# Shaping a nanobody against an Auritidibacter iron chaperone

A tryptophan on a loop is the landmark of this site on the target, an iron chaperone from Auritidibacter. Residues from both CDR2 and CDR3 of the starting nanobody gather around it, while CDR3 also lies across the neighbouring strands. All structures and outcomes here come from computation, not measurement.

Target sequence: MSAAIVTFQDYLELIADTEHQEKFVALVRSTEAMHAGLTVEIKWNTPMLTLGGTFIIAFSVAKTHIAVGPELVILEQFRARVSEAGYQSTKSQFTIPWDAEVNWSLLREMVEQTIMLKKGSKTFWYAG

Starting nanobody: EVQLVESGGGLVEAGGSLRLSCVASGLTSDDYFMAWFRQVPGQEREFVSHINWGRGTTYYADSVKGRFTISRDNAKNAMYLQMNELKPDDTAVYYCAASTNFFPGFPLERYYDFWGQGTQVTVSS

The two are predicted to dock like this:
Amino acid sequence: MSAAIVTFQDYLELIADTEHQEKFVALVRSTEAMHAGLTVEIKWNTPMLTLGGTFIIAFSVAKTHIAVGPELVILEQFRARVSEAGYQSTKSQFTIPWDAEVNWSLLREMVEQTIMLKKGSKTFWYAG
Amino acid sequence: EVQLVESGGGLVEAGGSLRLSCVASGLTSDDYFMAWFRQVPGQEREFVSHINWGRGTTYYADSVKGRFTISRDNAKNAMYLQMNELKPDDTAVYYCAASTNFFPGFPLERYYDFWGQGTQVTVSS
Repeated sequence: MSAAIVTFQDYLELIADTEHQEKFVALVRSTEAMHAGLTVEIKWNTPMLTLGGTFIIAFSVAKTHIAVGPELVILEQFRARVSEAGYQSTKSQFTIPWDAEVNWSLLREMVEQTIMLKKGSKTFWYAG
Repeated sequence: EVQLVESGGGLVEAGGSLRLSCVASGLTSDDYFMAWFRQVPGQEREFVSHINWGRGTTYYADSVKGRFTISRDNAKNAMYLQMNELKPDDTAVYYCAASTNFFPGFPLERYYDFWGQGTQVTVSS
């Protein structure tokens, strides 16, 4: 059966394409650097950034793209901006094709808005 | 359009086994998660297990780990849940769910876009 995915390095080993792995690392680590106190964790086999024990944003890889999953309320707030950046989205995520440029200003604004929204939160998921 | 159909539920004595099936249609790529949830009346749906369809990696809730096994058959577009050492606390309606465009096997029902009708599992003492 599949090995446990416990660390970020465990997850990276699932990415066979070296250029994809490097892009994914750059995405996650650069996003982590956007705010002091963000930490990379693996939960439910998925890399994510947390702040003070709260969920901020998650990342996963697919064959053709990176999937980015903010809080649902944050994605809905930024949906027009995600579309304007050229990314496709679903209810729960948006996708960055491997050959597409990362829109760093969009990502920063989403992260900052999420941190503001969850300031002082005592729960992992946004409660309302 | 994605459609999910569960089957295989029934009545079983404690300690017994059941195998649930979920047949999927309308999935256009391997980039998705499928999951099992279960629900007791008056409670929210509880996460049971997920499988990454493309990679085959699996995750289990602590309450079922070691007793339940999720698997897939790509040729039949089917997902299975083998449930062994069943307990009365496993009694619930079991739902098949899918999260399209591969994000992520989170244990919250609001992250899944498509759902089956459910199949009843009843474990008698």

The tryptophan is target W44. Numbering runs sequentially along each chain rather than following an antibody scheme. Each round mutates the current lead, the best binder design so far, and is judged against it.

## Round 1: Y59N+F103G+F106S

Y59 in CDR2 rests against target W44 and N45. In CDR3, F103 covers target A58 to S60, A67 to G69 and Q93, while F106 meets target W44, T46, M48, F55 and W125. With these mutations, the predicted verdict is severe impairment.

No reliable pose emerges. Stripping out three aromatic rings probably removes much of the buried surface, though their separate effects are unknown. The starting design remains the lead.

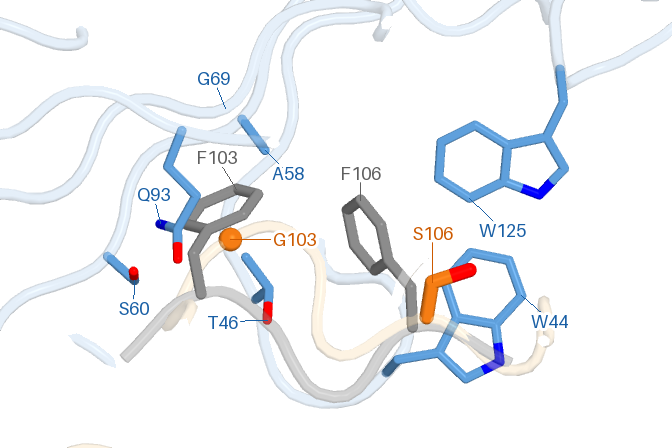
F103G and F106S near target W44, T46, A58 and W125, with old side chains gray, new ones orange and target residues blue. Each close-up shows one of several predicted models, with close polar atoms joined by dashes; the text goes by what most predictions agree on, which may be fewer bonds.

## Round 2: G54R+R55F

In CDR2, G54 has no stable contact, while R55 touches target L14 and hydrogen-bonds to the backbone of target V61. Predicted target engagement is greatly improved.

Binder R54 now lies against target K63, and binder F55 against target L14 and V61. A phenyl ring plausibly suits those nonpolar residues better than a charged group, but either mutation could be responsible. Nearby, the backbone of binder N101 switches its hydrogen bond from target Q93 to H65. Both mutations are carried forward.

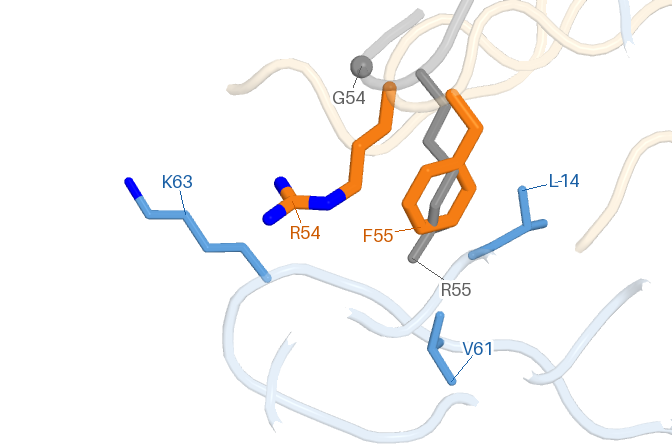
G54R and R55F with target L14, V61 and K63.

## Round 3: G105S

G105 in CDR3 only grazes target W44. The variant is expected to leave the nanobody less able to bind.

The serine finds no steady partner, binder F106 loses target T46, and binder Y111 loses target W125. In this version of the loop, replacing glycine may disturb the placement of nearby rings. The mutation is dropped.

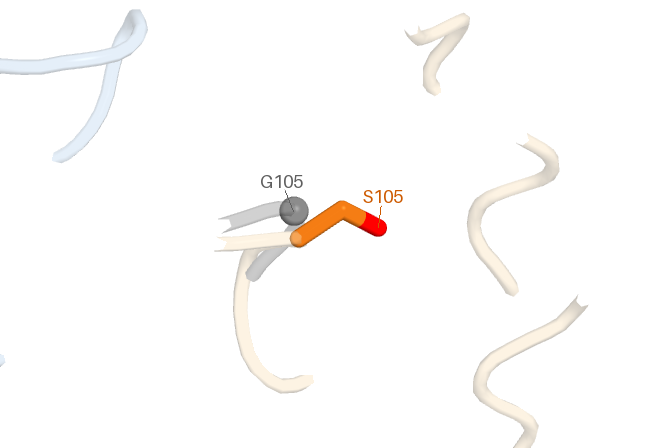
G105S, with no target residue near enough to be drawn.

## Round 4: N101S+G105S

The backbone of N101 in CDR3 bonds to target H65, and G105 brushes target W44. Under this pair, modelled binding is worse.

Binder S101 hydrogen-bonds to target T90 and touches Q93, while binder S105 bonds to target T46 and the W44 backbone. However, binder F106 loses target A58 and binder Y111 loses target W125. New hydrogen bonds must repay the cost of displacing water, and here they may not offset the lost packing. The lead is unchanged.

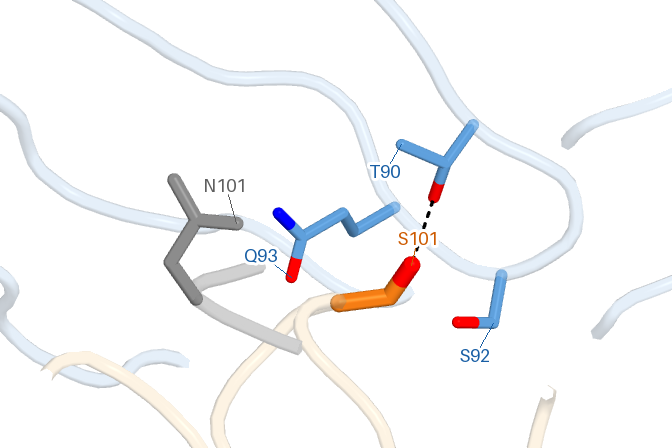
N101S with target T90, S92 and Q93, the old binder overlaid on the new pose.

## Round 5: F102G

In the current lead, F102 of CDR3 leans on target Q93. After F102G, the binder shows a predicted gain in affinity.

The glycine backbone hydrogen-bonds to target S60. The ring may have been an awkward fit, and removing it may let the main chain settle against the strand. G102 enters the lead.

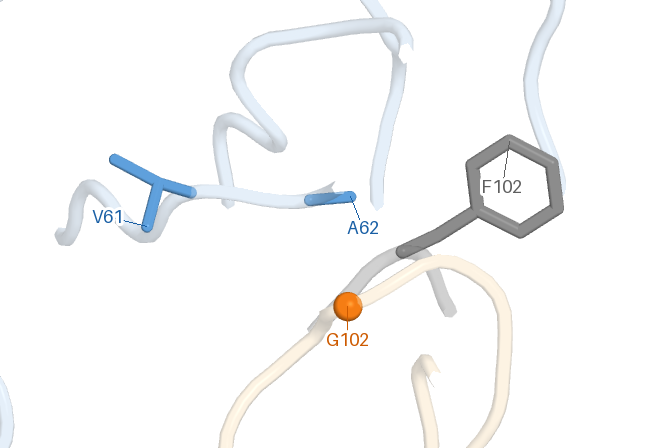
F102G with target V61 and A62, the old binder overlaid on the new pose.

## Round 6: G102L+P104G+G105S

Within CDR3, G102 bonds to target S60, P104 sits on target T46, and G105 skims target W44. Set against the current lead, this variant is computed to be a stronger binder.

Binder L102 contacts target S60, V61, A62 and A67, and its backbone bonds to target Q93. Binder G104 has no stable contact, but S105 bonds to target T46, and binder N101 gains a bond to target T90. Leucine may fill space that phenylalanine fits poorly, and a flexible G104 may accommodate the previously unfavorable serine. Neither idea is tested alone here. All three mutations are kept.

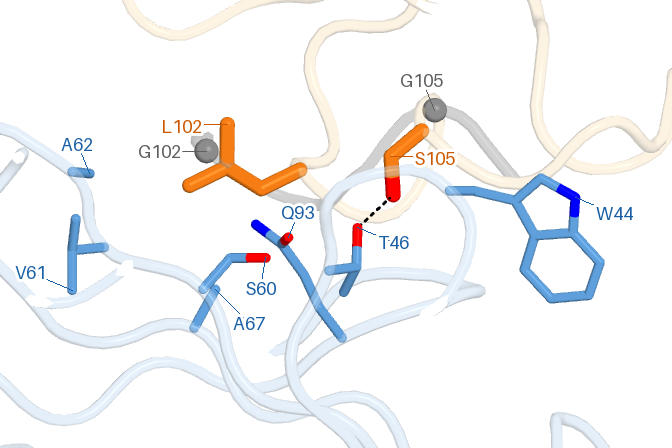
G102L and G105S with target W44, T46, S60, V61, A62, A67 and Q93.

## Round 7: N101I+S105A+P107L

N101 bonds to target T90 and touches Q93, S105 bonds to target T46, and P107, also in CDR3, rests on target W44. If these mutations are introduced, the forecast is a large impairment of binding.

Binder I101 touches target S92 instead. Binder A105 scarcely reaches target W44, while L107 retains that contact. Losing both side-chain hydrogen bonds is a likely cost, as is giving up proline's rigidity. None is retained.

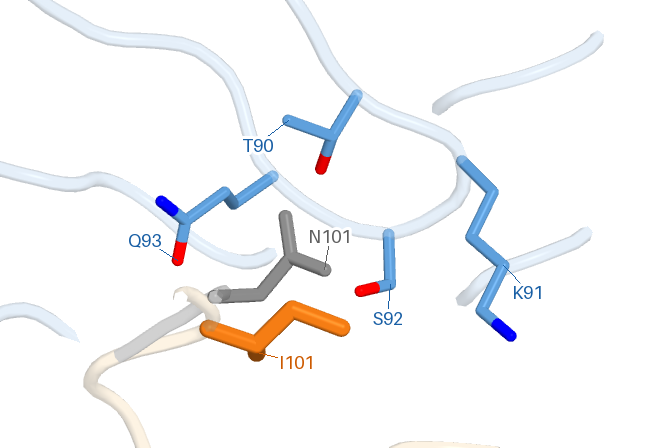
N101I with target T90, K91, S92 and Q93.

## Round 8: F103W+S105P

F103 spans the target strands, touching T46, A58 to S60, A67 to G69 and Q93, and binder S105 bonds to target T46. Computed engagement is sharply reduced.

Binder W103 reaches target F55 and W125 and bonds to the S92 backbone, but leaves target T46, F59, S60, A67 and V68. Binder P105 merely brushes target W44. The indole may be too large for the original seat, and proline has no hydroxyl to offer target T46. The current lead stands.

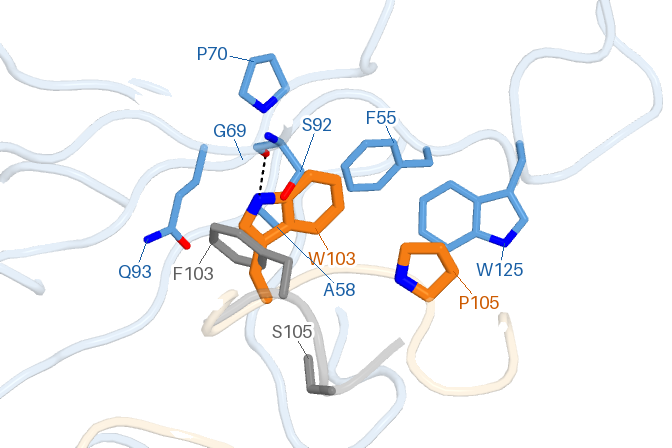
F103W and S105P with target F55, A58, G69, S92, Q93 and W125.

## Round 9: F103W+F106I

F103 occupies its seat on the strands, and F106 touches target W44, T46, M48, F55, A58 and W125. The variant is predicted to leave the nanobody far less able to bind.

Binder W103 again shifts toward target F55 and W125, while binder I106 keeps only the two target tryptophans. A shorter, branched side chain probably cannot cover the same surface as a flat ring, although the damage cannot be divided between the mutations. Both are discarded.

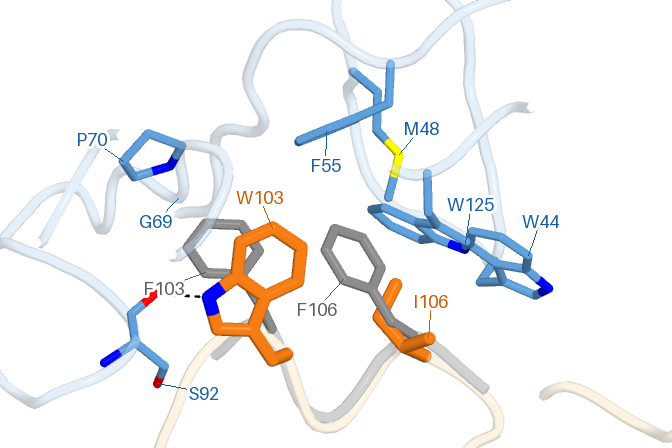
F103W and F106I with target W44, M48, F55, G69, S92 and W125.

## Round 10: D31F+N101S+L102F

D31 in CDR1 touches target A62 and bonds to the K63 backbone. Binder N101 engages target T90 and Q93, and binder L102 covers target S60 to A62 and A67. Under these mutations, predicted binding is worse.

Binder F31 has no lasting contact, S101 bonds to target S92, and binder F102 trades target S60 and V61 for packing against H65 and Q93. The lost polar anchors and the displaced packing could each contribute. The lead stays as it is.

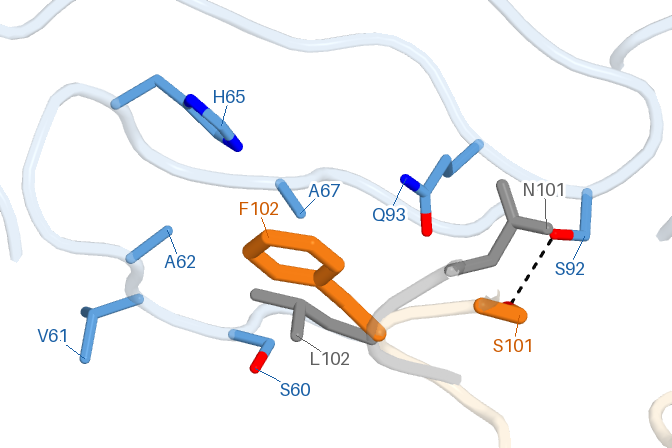
L102F and N101S with target S60, V61, A62, H65, A67, S92 and Q93.

## Round 11: D31N+L108F+Y111N

D31 contacts target A62 and K63. Later in CDR3, L108 meets target W125, and Y111 lies on target L72 and S92. After these mutations, the binder shows a large loss in predicted affinity.

Binder N31 keeps only target A62, binder F108 adds target W44, and binder N111 has no steady partner. Uncovering the nonpolar target L72 may be costly, but the bond from binder N101 to target T90 also disappears, so the cause is uncertain. The set is not kept.

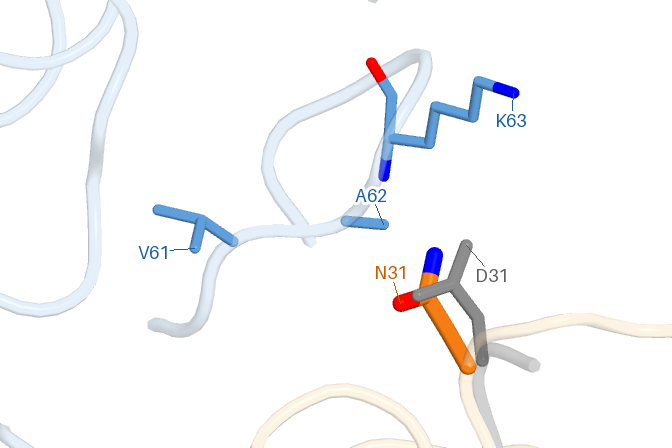
D31N with target V61, A62 and K63.

## Round 12: S105M

S105 hydrogen-bonds to target T46. Compared with the current lead, the methionine variant is modelled as a much weaker binder.

Methionine presses against target W44 and T46 without that bond, and binder F103 and F106 both lose target T46. Binder Y59 also loses target N45. The long side chain seems to crowd out its aromatic neighbours. Serine stays.

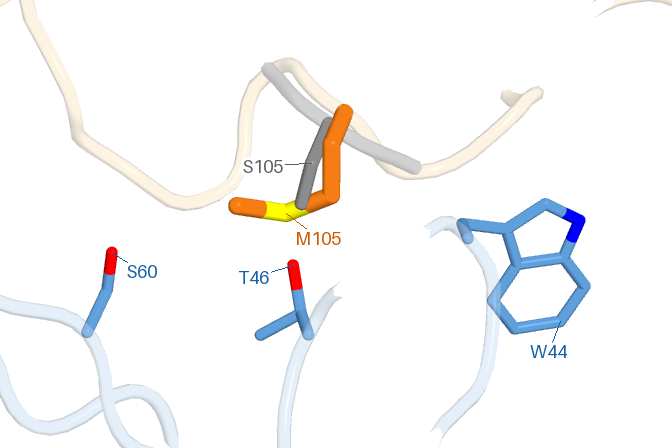
S105M with target W44, T46 and S60.

## Round 13: L102F

L102 touches target S60, V61, A62 and A67, with its backbone bonded to target Q93. If phenylalanine is introduced, the computed verdict is impairment.

The ring preserves all of these except target A67. Together with round 5, this suggests that shape matters here more than hydrophobic bulk. Leucine is retained.

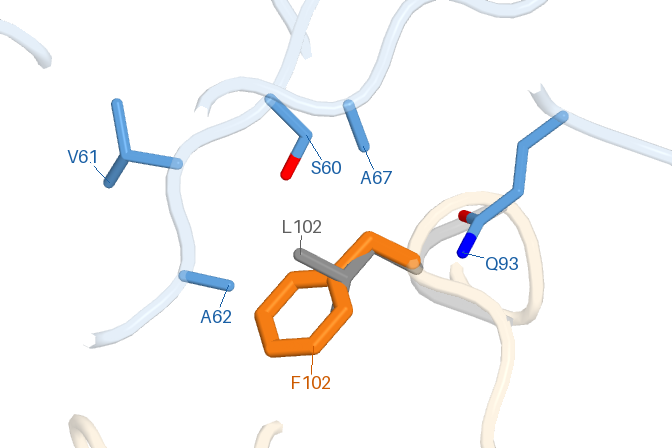
L102F with target S60, V61, A62, A67 and Q93.

## Round 14: F103Y

F103 lies across the target strands around A58 and G69. With tyrosine, predicted engagement is reduced relative to the current lead.

Binder Y103 bonds to the backbone of target G69 and P70 and touches G69, L72 and S92, giving up most of the original seat. The hydroxyl's need for a partner probably draws the ring out of position. Phenylalanine remains.

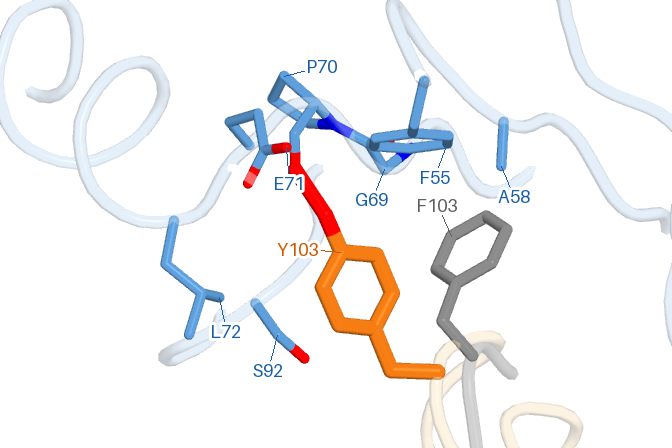
F103Y with target F55, A58, G69, P70, L72 and S92.

## Round 15: H50K+L102H+S105N

H50 in CDR2 lightly touches target W44 and N45. Binder L102 covers target S60 to A62 and A67, and binder S105 bonds to target T46. The variant is expected to be far less able to bind.

Binder K50 contacts target W44 and bonds to its backbone, binder H102 bonds to target S60 and the V61 backbone, and binder N105 keeps the bond to target T46. These contacts do not explain the loss, though burying polar groups may carry a cost. The mutations are not adopted.

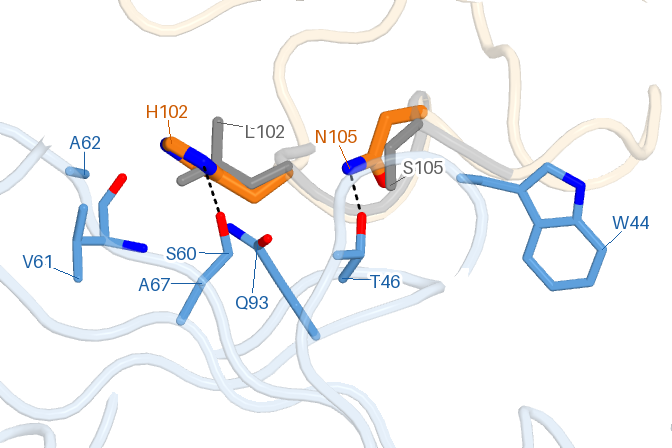
L102H and S105N with target W44, T46, S60, V61, A62, A67 and Q93.

## What this target wants

The best design is that of round 6, predicted to bind far better than the start, with a confidently modelled interface. Its net mutations are G54R+R55F+F102L+P104G+G105S.

Final nanobody: EVQLVESGGGLVEAGGSLRLSCVASGLTSDDYFMAWFRQVPGQEREFVSHINWRFGTTYYADSVKGRFTISRDNAKNAMYLQMNELKPDDTAVYYCAASTNLFGSFPLERYYDFWGQGTQVTVSS

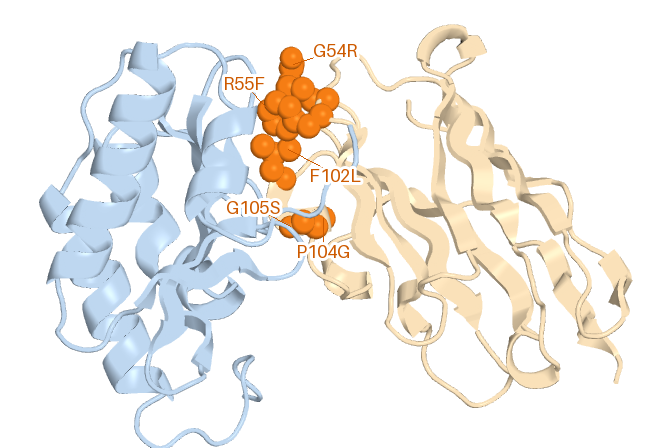
The whole final complex, with the target pale blue, the binder pale orange and side chains that differ from the start as orange spheres.

The predictions favor a CDR3 built around two phenylalanines: F103 on the target strands, and F106 among target W44, M48, F55 and W125. Beside them they favor leucine at binder position 102 and a small serine at 105 that bonds to target T46. That serine depends on context, appearing in an improved design only alongside L102 and G104.

In CDR2, they favor the pair of R54 against target K63 and binder F55 against target L14 and V61. The preferred design also keeps binder Y59 and P107 on target W44, binder Y111 on target L72, and the polar anchors of binder D31 and N101. Like F106, these positions are tested only in combinations.

The predictions argue against tyrosine at binder position 103, phenylalanine at 102 and methionine at 105, and against combinations that put tryptophan at 103 or strip away the central rings. Extra hydrogen bonds are generally not favored when they come at the expense of well-fitted packing.